Biochemist: The target is a MoaD/ThiS family protein from a Candidatus Bathyarchaeota archaeon: MDKYCKHFIVVKFMAILRRTALRPIILFDINEIKLKDLIKIIVLMSNQEFNKRFVFNNLLSSDILVFINGVEIGVLNGLDTILKQGDEVIFLPVVHGGGRSYLIPL

The starting nanobody is: QVQLQESGGGLVQAGGSLRLSCAASGSTSSIYVSGWYRQAPGKEREFVAAINSGGYTNYADSVKGRFTISRDNAKNTVYLQMNSLKPEDTAVYYCAVIHLSPDADAYWGQGTQVTVSS

Here is the predicted structure of the unmutated complex.
């Protein structure tokens, strides 16, 4: 497993995304790509059940956290963060019971 | 800019086979992934199969073992070989690609009808 990760961008889906994904781990043979562009590729490669949870209006759903090599993208460049070979990307939907601060009424 | 032209749809009896083709023209050297999708009457569009530039394939569970996606790089054409067809495979089939240069852009075909009679 680890010897193959140096040549790929590794994407992992957690929780409900893992259950609905066609594969829980995807290896991408791409030298360099923006996270938002990788998300477009994932959407094209995924079924509609997964995509209903994964995206909203062709954008990553606001209740999904993204970690690149263990670092949450809000600390990086958000969806414009550049991914390179060897990076690990984890998509983690917010767990029920923890609340969603993003949906607090105005 | 990529133009996609689908062909190979039609009417077939259950248990039969069809081969769909998706010919790409324009800036085809930057196509990273090509895929097939279908939409049956009264249902949402669903993923069928995809193939990337490295030959990695992905299939919906409902078609795994019956359908095969393949690519002919010399012809810039992606195929969907559909075997053991069932009435529930009846749908309009669309091909789509992601063109990566350097931003990712999606392009869609117009669709081709597949009808499987019982």
């Amino acid at each position: 497993m680890d010897k193959y990760c140096k040549h790929f961008i590794v994407v992992k889906f957690m929780a409900i995304l893992r259950r609905t994904a066609l594969r829980p781990i995807i290896l991408f043979d791409i030298n360099e790509i923006k996270l938002k562009d990788l998300i477009k590729i994932i959407v094209l490669m995924s079924n509609q059940e997964f995509n209903k949870r994964f995206v909203f209006n062709n954008l990553l759903s606001s209740d999904i956290l993204v970690f690149i090599n263990g670092v949450e993208i809000g600390v990086l460049n958000g969806l414009d963060t550049i991914l390179k070979q060897g990076d690990e990307v984890i998509f983690l939907p917010v767990v029920h019971g923890g609340g969603r601060s993003y949906l607090i009424p105005l | 800019q990529v133009q996609l032209q689908e062909s190979g749809g039609g009417l077939v009896q259950a248990g039969g086979s069809l081969r769909l083709s998706c010919a790409a023209s324009g800036s085809t050297s930057s196509i990273y992934v090509s895929g097939w999708y279908r939409q049956a009457p009264g249902k949402e569009r669903e993923f069928v199969a995809a193939i990337n530039s490295g030959g990695y394939t992905n299939y919906a569970d409902s078609v795994k073992g019956r359908f095969t996606i393949s690519r002919d790089n010399a012809k810039n054409t992606v195929y969907l070989q559909m075997n053991s067809l069932k009435p529930e495979d009846t749908a309009v089939y669309y091909c789509a690609v992601i063109h990566l240069s350097p931003d990712a852009d999606a392009y869609w075909g117009q669709g081709t009808q597949v009808t499987v009679s019982s």

How does it sit?

Structural biologist: Numbering each chain sequentially, its CDRs and framework cover a hydrophobic patch including target Phe28, Ile30, Ile41, Leu44 and Met45, with hydrogen bonds to target Arg23, Asp37 and Lys40. All structures and binding outcomes here are predictions, not measurements.

Biochemist: What is the verdict on binder Asp103 to Glu, in CDR3?

Structural biologist: Asp103 sits near the like-charged target Asp37. The prediction is neutral, so Asp stays. Glu only grazes target Lys36 and Asp37, and keeping the charge probably changes little.

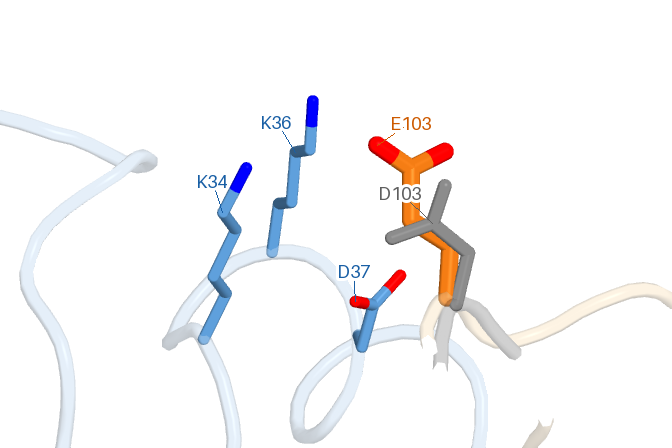
Asp103 to Glu near target Lys34, Lys36 and Asp37, with the old side chain gray, the new orange and target residues blue. Throughout, dashed lines are the polar contacts of just the one model drawn; the text goes by what most predictions agree on, which may be fewer bonds.

Biochemist: Would Asn58 to Glu, in CDR2, mature affinity?

Structural biologist: Asn58 touches target Leu22 and hydrogen-bonds to Arg23 and the Met45 backbone. Predicted affinity erodes. No reliable pose emerges; perhaps the longer side chain cannot keep those bonds.

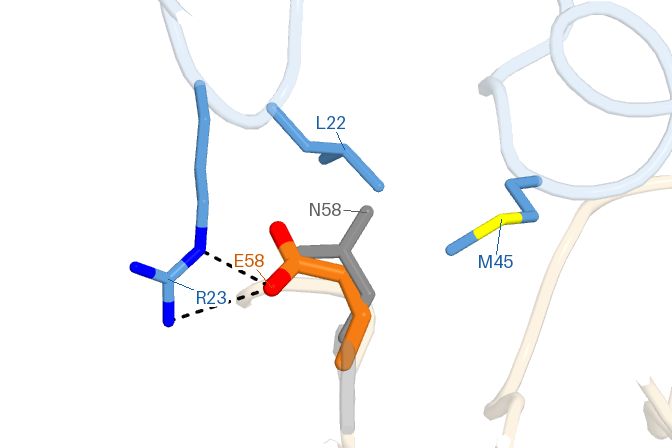
Asn58 to Glu near target Leu22, Arg23 and Met45.

Biochemist: Would combining Tyr32 to Phe, Tyr56 to Ile, Ile98 to Val and Pro102 to Ser give me a better binder?

Structural biologist: On the target, Tyr32 contacts Phe28, Ile30 and Ile41; Tyr56 meets Arg23 and Met45; Ile98 meets Ile41 and Leu44; and Pro102 grazes Asp37. Expect a far worse binder. The pose is uncertain, and no single substitution can be blamed.

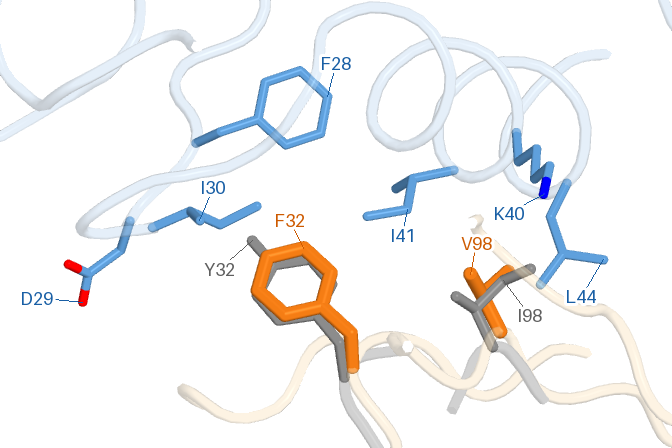
Tyr32 to Phe and Ile98 to Val, overlaid on the earlier pose, near target Phe28, Ile41 and Leu44.

Biochemist: Is binding preserved with Tyr32 to Glu plus Ala50 to Tyr?

Structural biologist: Tyr32, in CDR1, covers the hydrophobic patch, while Ala50, in CDR2, brushes target Met45. Predicted binding is greatly reduced, with no dependable pose. Buried charge or crowding could be responsible.

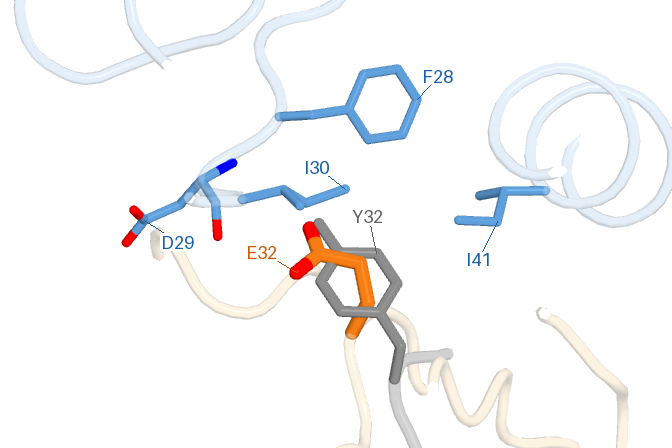
Tyr32 to Glu near target Phe28, Ile30 and Ile41.

Biochemist: In which direction does Tyr56 to Leu push binding?

Structural biologist: This CDR2 tyrosine rests against target Arg23 and Met45. Predicted binding moves sharply upward, making this the working design. Leu keeps both contacts and adds target Leu22, while binder Ile98 gains target Lys40. A smaller aliphatic side chain may fit more snugly.

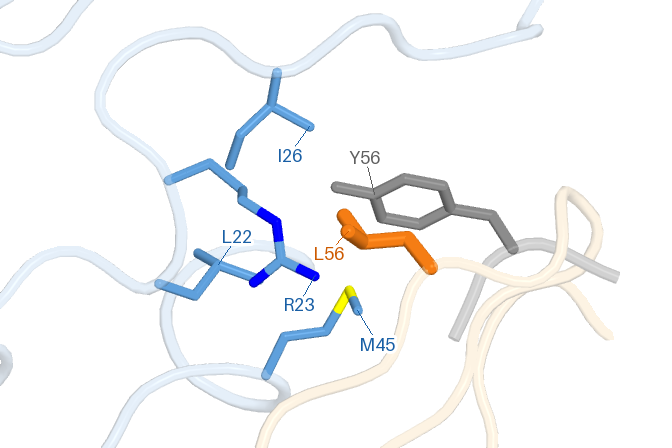
Tyr56 to Leu near target Leu22, Arg23 and Met45.

Biochemist: Your verdict on Leu100 to Val?

Structural biologist: Leu100, in CDR3, lies against target Ile33 and Ile41. The prediction is strongly detrimental. Val scarcely reaches either, suggesting that length matters, even though binder Val33 gains target Ile41.

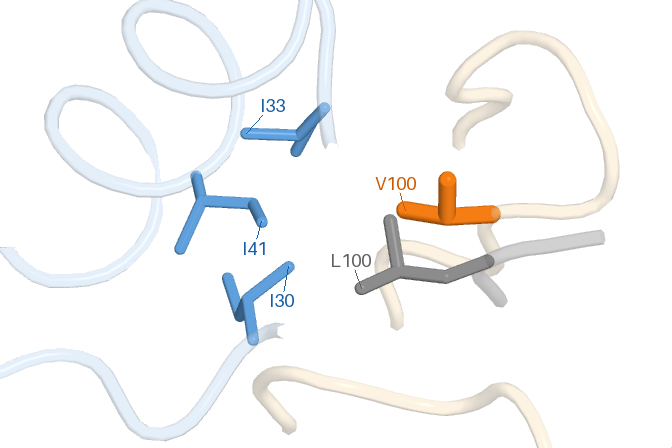
Leu100 to Val near target Ile30, Ile33 and Ile41.

Biochemist: Would Val33 to Leu with Asp105 to Lys count as affinity-maturing?

Structural biologist: Val33, in CDR1, touches target Leu44 and Met45; Asp105, in CDR3, has no stable contact. Predicted affinity matures, and both are carried forward. Leu keeps those partners, Lys finds none, and binder Trp108 picks up target Leu44. Better filling by leucine is plausible, but this trial cannot separate the two.

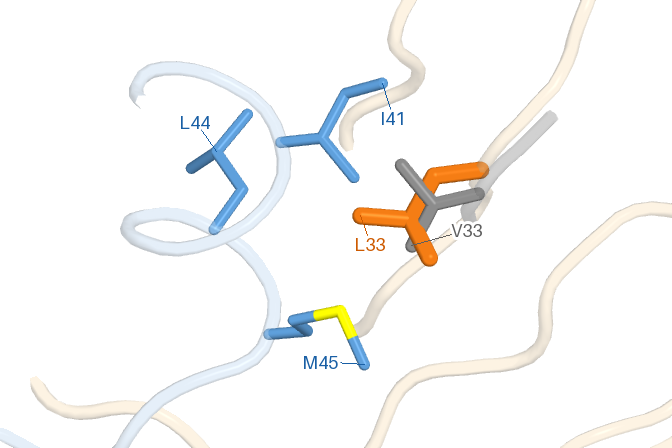
Val33 to Leu near target Ile41, Leu44 and Met45.

Biochemist: Would ordering Leu56 to Ile with Ile98 to Val get me a better binder?

Structural biologist: Leu56 now touches target Arg23, and Ile98, in CDR3, meets target Ile41 and Leu44. A far worse binder is predicted, without a trustworthy pose. Shortening residue 98 might loosen hydrophobic packing, though either substitution could contribute.

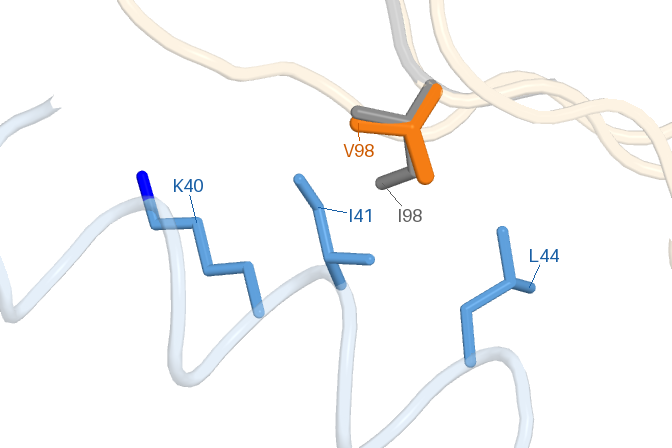
Ile98 to Val near target Lys40, Ile41 and Leu44.

Biochemist: Does binding survive Leu33 to Asn plus Ala104 to Pro?

Structural biologist: Leu33 contacts target Leu44 and Met45, and the Ala104 backbone in CDR3 hydrogen-bonds to target Asp37 and Lys40. Computed binding falls steeply, and the pose is unresolved. Asn brings polarity to a greasy surface and Pro lacks a backbone NH; either might hurt.

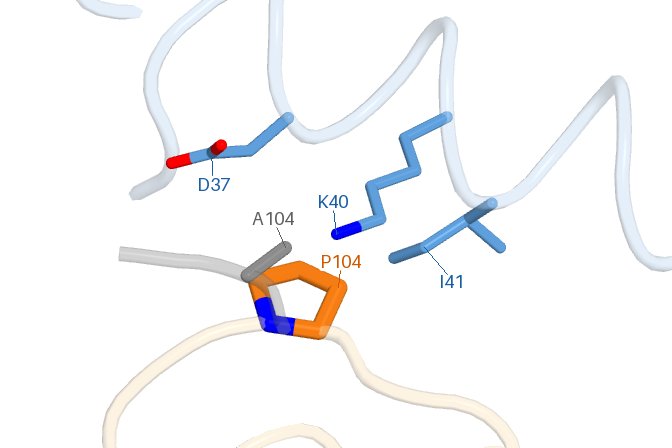
Ala104 to Pro near target Asp37, Lys40 and Ile41.

Biochemist: Which way does Ala104 to Trp push binding?

Structural biologist: Besides making those backbone bonds, Ala104 nestles against target Asp37. Predicted binding goes far downward. Trp touches target Ile30, Ile33, Asp37 and Ile41, but both hydrogen bonds disappear. The bulky ring probably displaces the loop.

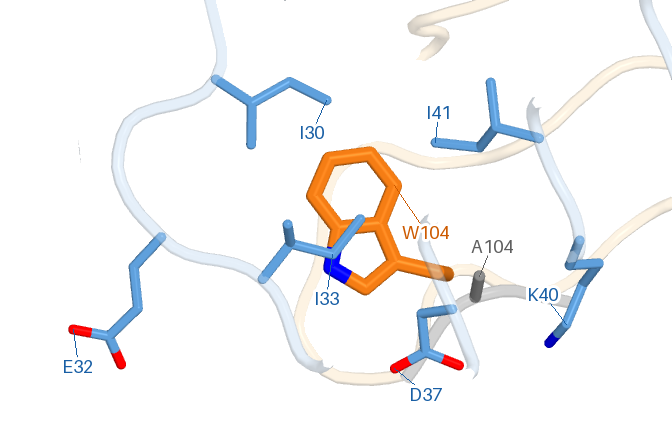
Ala104 to Trp near target Ile30, Ile33, Asp37 and Ile41.

Biochemist: What is the verdict on Tyr32 to Phe, Asn52 to Gln, Asp103 to Gly and Ala104 to Leu together?

Structural biologist: Tyr32 and Ala104 sit as before, and Asn52, in CDR2, lacks a steady partner. Asp103 forms a salt bridge with target Lys34 but remains near Asp37. The prediction is beneficial, and all four join the working design.

Phe32 keeps the tyrosine's contacts. Gln52 hydrogen-bonds to the backbone of target Leu27 and Asp29 and touches Phe28. Gly103 sheds both salt bridge and repulsion. Leu104 loses the backbone bonds but lies against target Asp37, Lys40 and Ile41, while binder Leu56 gains target Phe8 and Leu27. Glutamine's reach and leucine's moderate bulk may help, but neither is isolated.

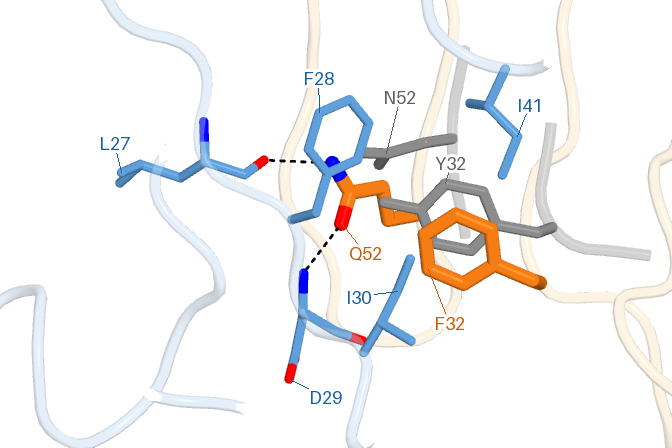
Tyr32 to Phe and Asn52 to Gln near target Leu27, Phe28, Asp29 and Ile30.

Biochemist: Would Phe32 to Tyr, Gly54 to Ser, His99 to Arg and Lys105 to Asp mature affinity?

Structural biologist: Phe32 covers target Phe28, Ile30 and Ile41, and Gly54, in CDR2, skims target Asp29; the other two lack stable contacts. Predicted affinity erodes badly. Tyr loses target Phe28, Ser presses on target Asp29, and Arg and Asp stay unengaged. Lost aromatic packing or crowding might explain it.

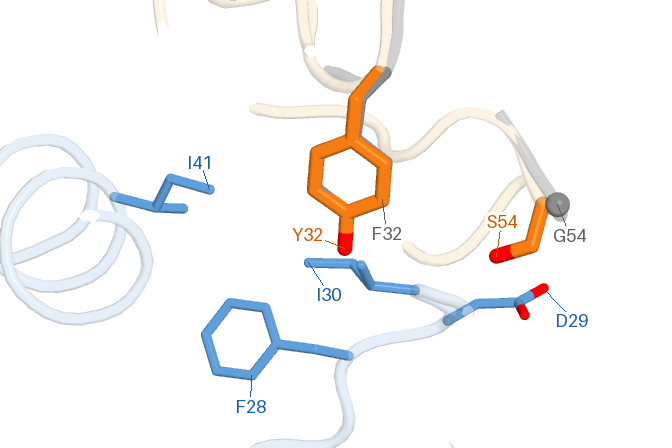
Phe32 to Tyr and Gly54 to Ser near target Phe28, Asp29 and Ile30.

Biochemist: Would Leu56 to Ile alone give me a better binder?

Structural biologist: Leu56 rests on target Phe8 and Leu27. An equivalent binder is predicted, so Leu stays. Ile keeps both contacts. That casts suspicion on Ile98 to Val in the earlier pair, although residue 56 had different neighbors then.

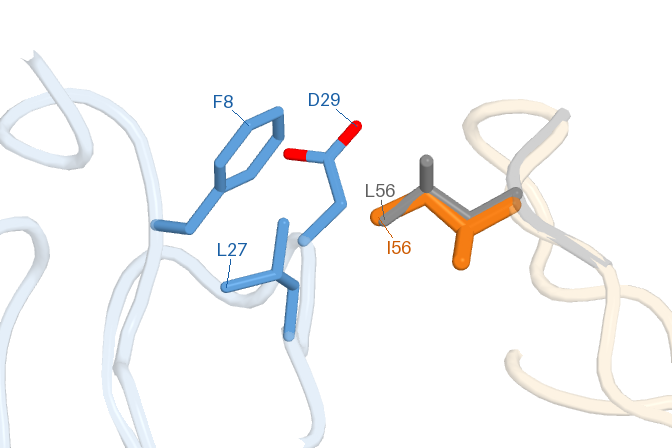
Leu56 to Ile near target Phe8 and Leu27.

Biochemist: Is binding preserved with Gly54 to Asp?

Structural biologist: Gly54 only brushes target Asp29. Modelled binding is greatly reduced. The new carboxylate presses against that aspartate, suggesting repulsion and crowding, and binder Leu56 loses target Phe8. New hydrogen bonds from binder Thr57 and Asn58 to target Arg23 apparently cannot compensate.

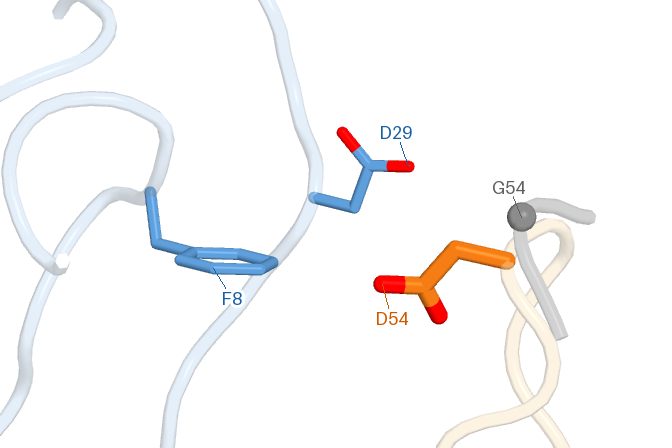
Gly54 to Asp near target Phe8 and Asp29.

Biochemist: Where does Leu33 to Val send binding?

Structural biologist: Leu33 now contacts target Met45. Predicted binding goes downward. Val loses that contact and merely grazes target Ile41, supporting the idea that leucine's reach helped earlier.

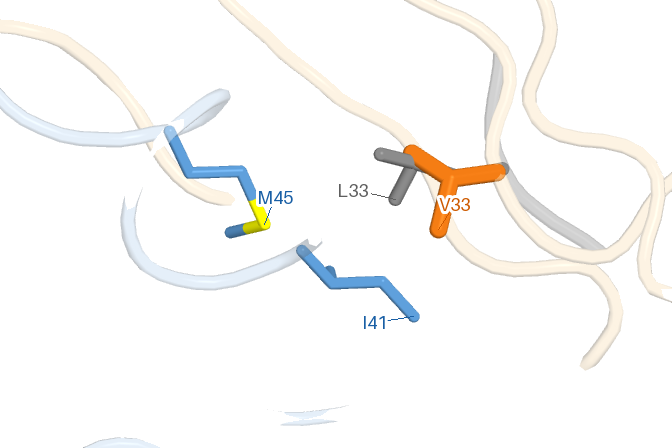
Leu33 to Val near target Ile41 and Met45.

Biochemist: Your verdict on Gly54 to Lys, Tyr59 to Val, Ile98 to Met and Leu100 to Glu?

Structural biologist: On the target, Gly54 skims Asp29, Tyr59 skims Leu22, Ile98 contacts Leu44 and Leu100 contacts Ile30. The prediction is strongly detrimental. Lys hydrogen-bonds to target Asp29 and Asn31, the Val backbone bonds to target Arg23, and Met adds target Ile41. However, Glu100 disengages and binder Phe32 loses target Phe28, so hydrophobic losses may outweigh those gains.

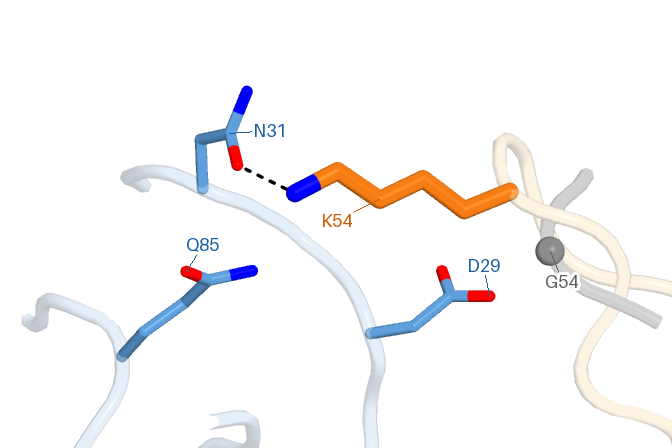
Gly54 to Lys near target Asp29 and Asn31.

Biochemist: Is Asn58 to Asp affinity-maturing?

Structural biologist: Asn58 lies against target Leu22 and Met45. Predicted affinity stays flat, and Asn remains. Asp keeps both contacts and adds a salt bridge to target Arg23, perhaps offset by the cost of desolvation. Glutamate's earlier trouble may therefore reflect length, though the background differed.

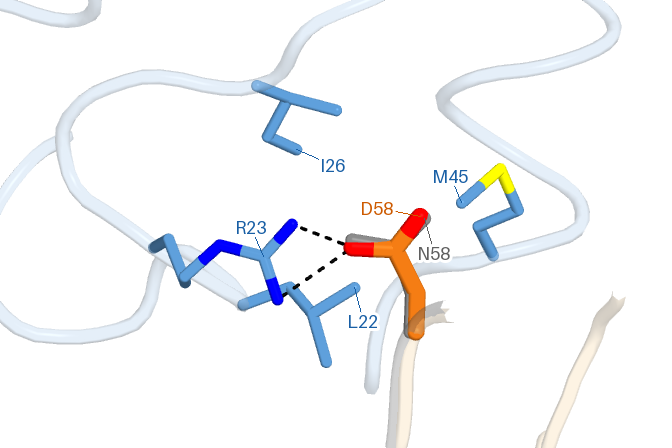
Asn58 to Asp near target Leu22, Arg23 and Met45.

Biochemist: Would ordering Leu33 to Val with Leu100 to Phe improve my binder?

Structural biologist: These leucines contact target Met45 and Ile30, respectively. Expect a far worse binder. Val hardly reaches target Ile41 and Met45, and Phe only brushes target Asp37. Two hydrophobic contacts seem to weaken at once.

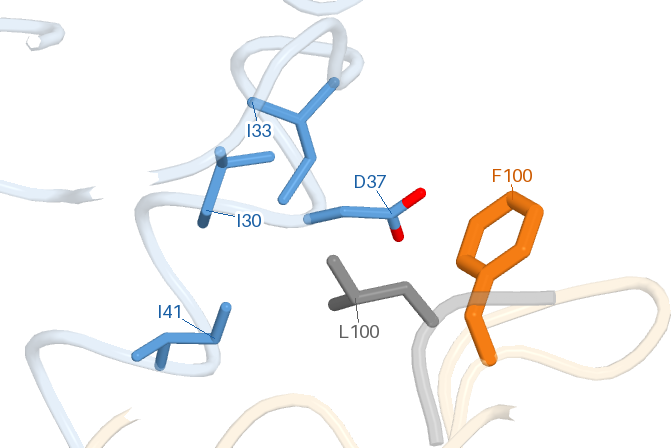
Leu100 to Phe near target Ile30, Ile33 and Asp37.

Biochemist: Which design comes out best overall?

Structural biologist: The one carrying Phe32, Leu33, Gln52, Leu56, Gly103, Leu104 and Lys105. It has a confidently modelled interface and is predicted to bind far better than the start: QVQLQESGGGLVQAGGSLRLSCAASGSTSSIFLSGWYRQAPGKEREFVAAIQSGGLTNYADSVKGRFTISRDNAKNTVYLQMNSLKPEDTAVYYCAVIHLSPGLKAYWGQGTQVTVSS

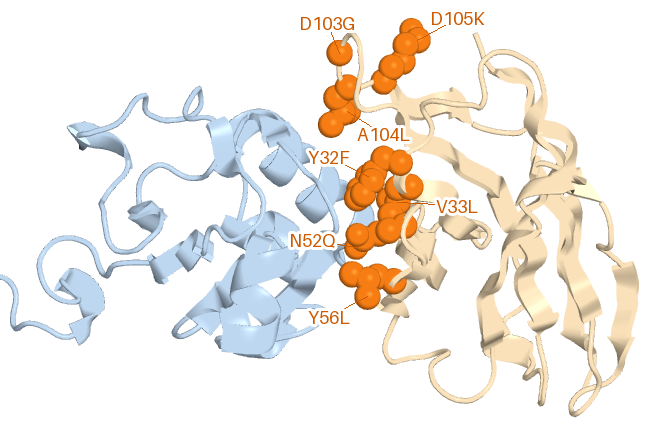
The final complex, with the target pale blue, the binder pale orange and side chains differing from the start as orange spheres.

Biochemist: So what does this target want from a binder?

Structural biologist: The predictions favor well-sized hydrophobic side chains: Phe32 on target Phe28, Ile30 and Ile41; Leu33 on target Met45; Leu or Ile at 56 on target Phe8 and Leu27; Ile98 on target Leu44; and Leu100 on target Ile30. Framework Tyr37 and Phe47 add contacts with target Leu44 and Met45, and binder position 58 accepts Asn or Asp. Binder Gln52 bonds to the target backbone and Leu104 lies along its helix, though both, like Phe32, were gained only in combination.

The predictions argue against shortening binder residues 33 or 100, Glu at 58, Trp at 104, and replacing Gly54, particularly with an acid beside target Asp29.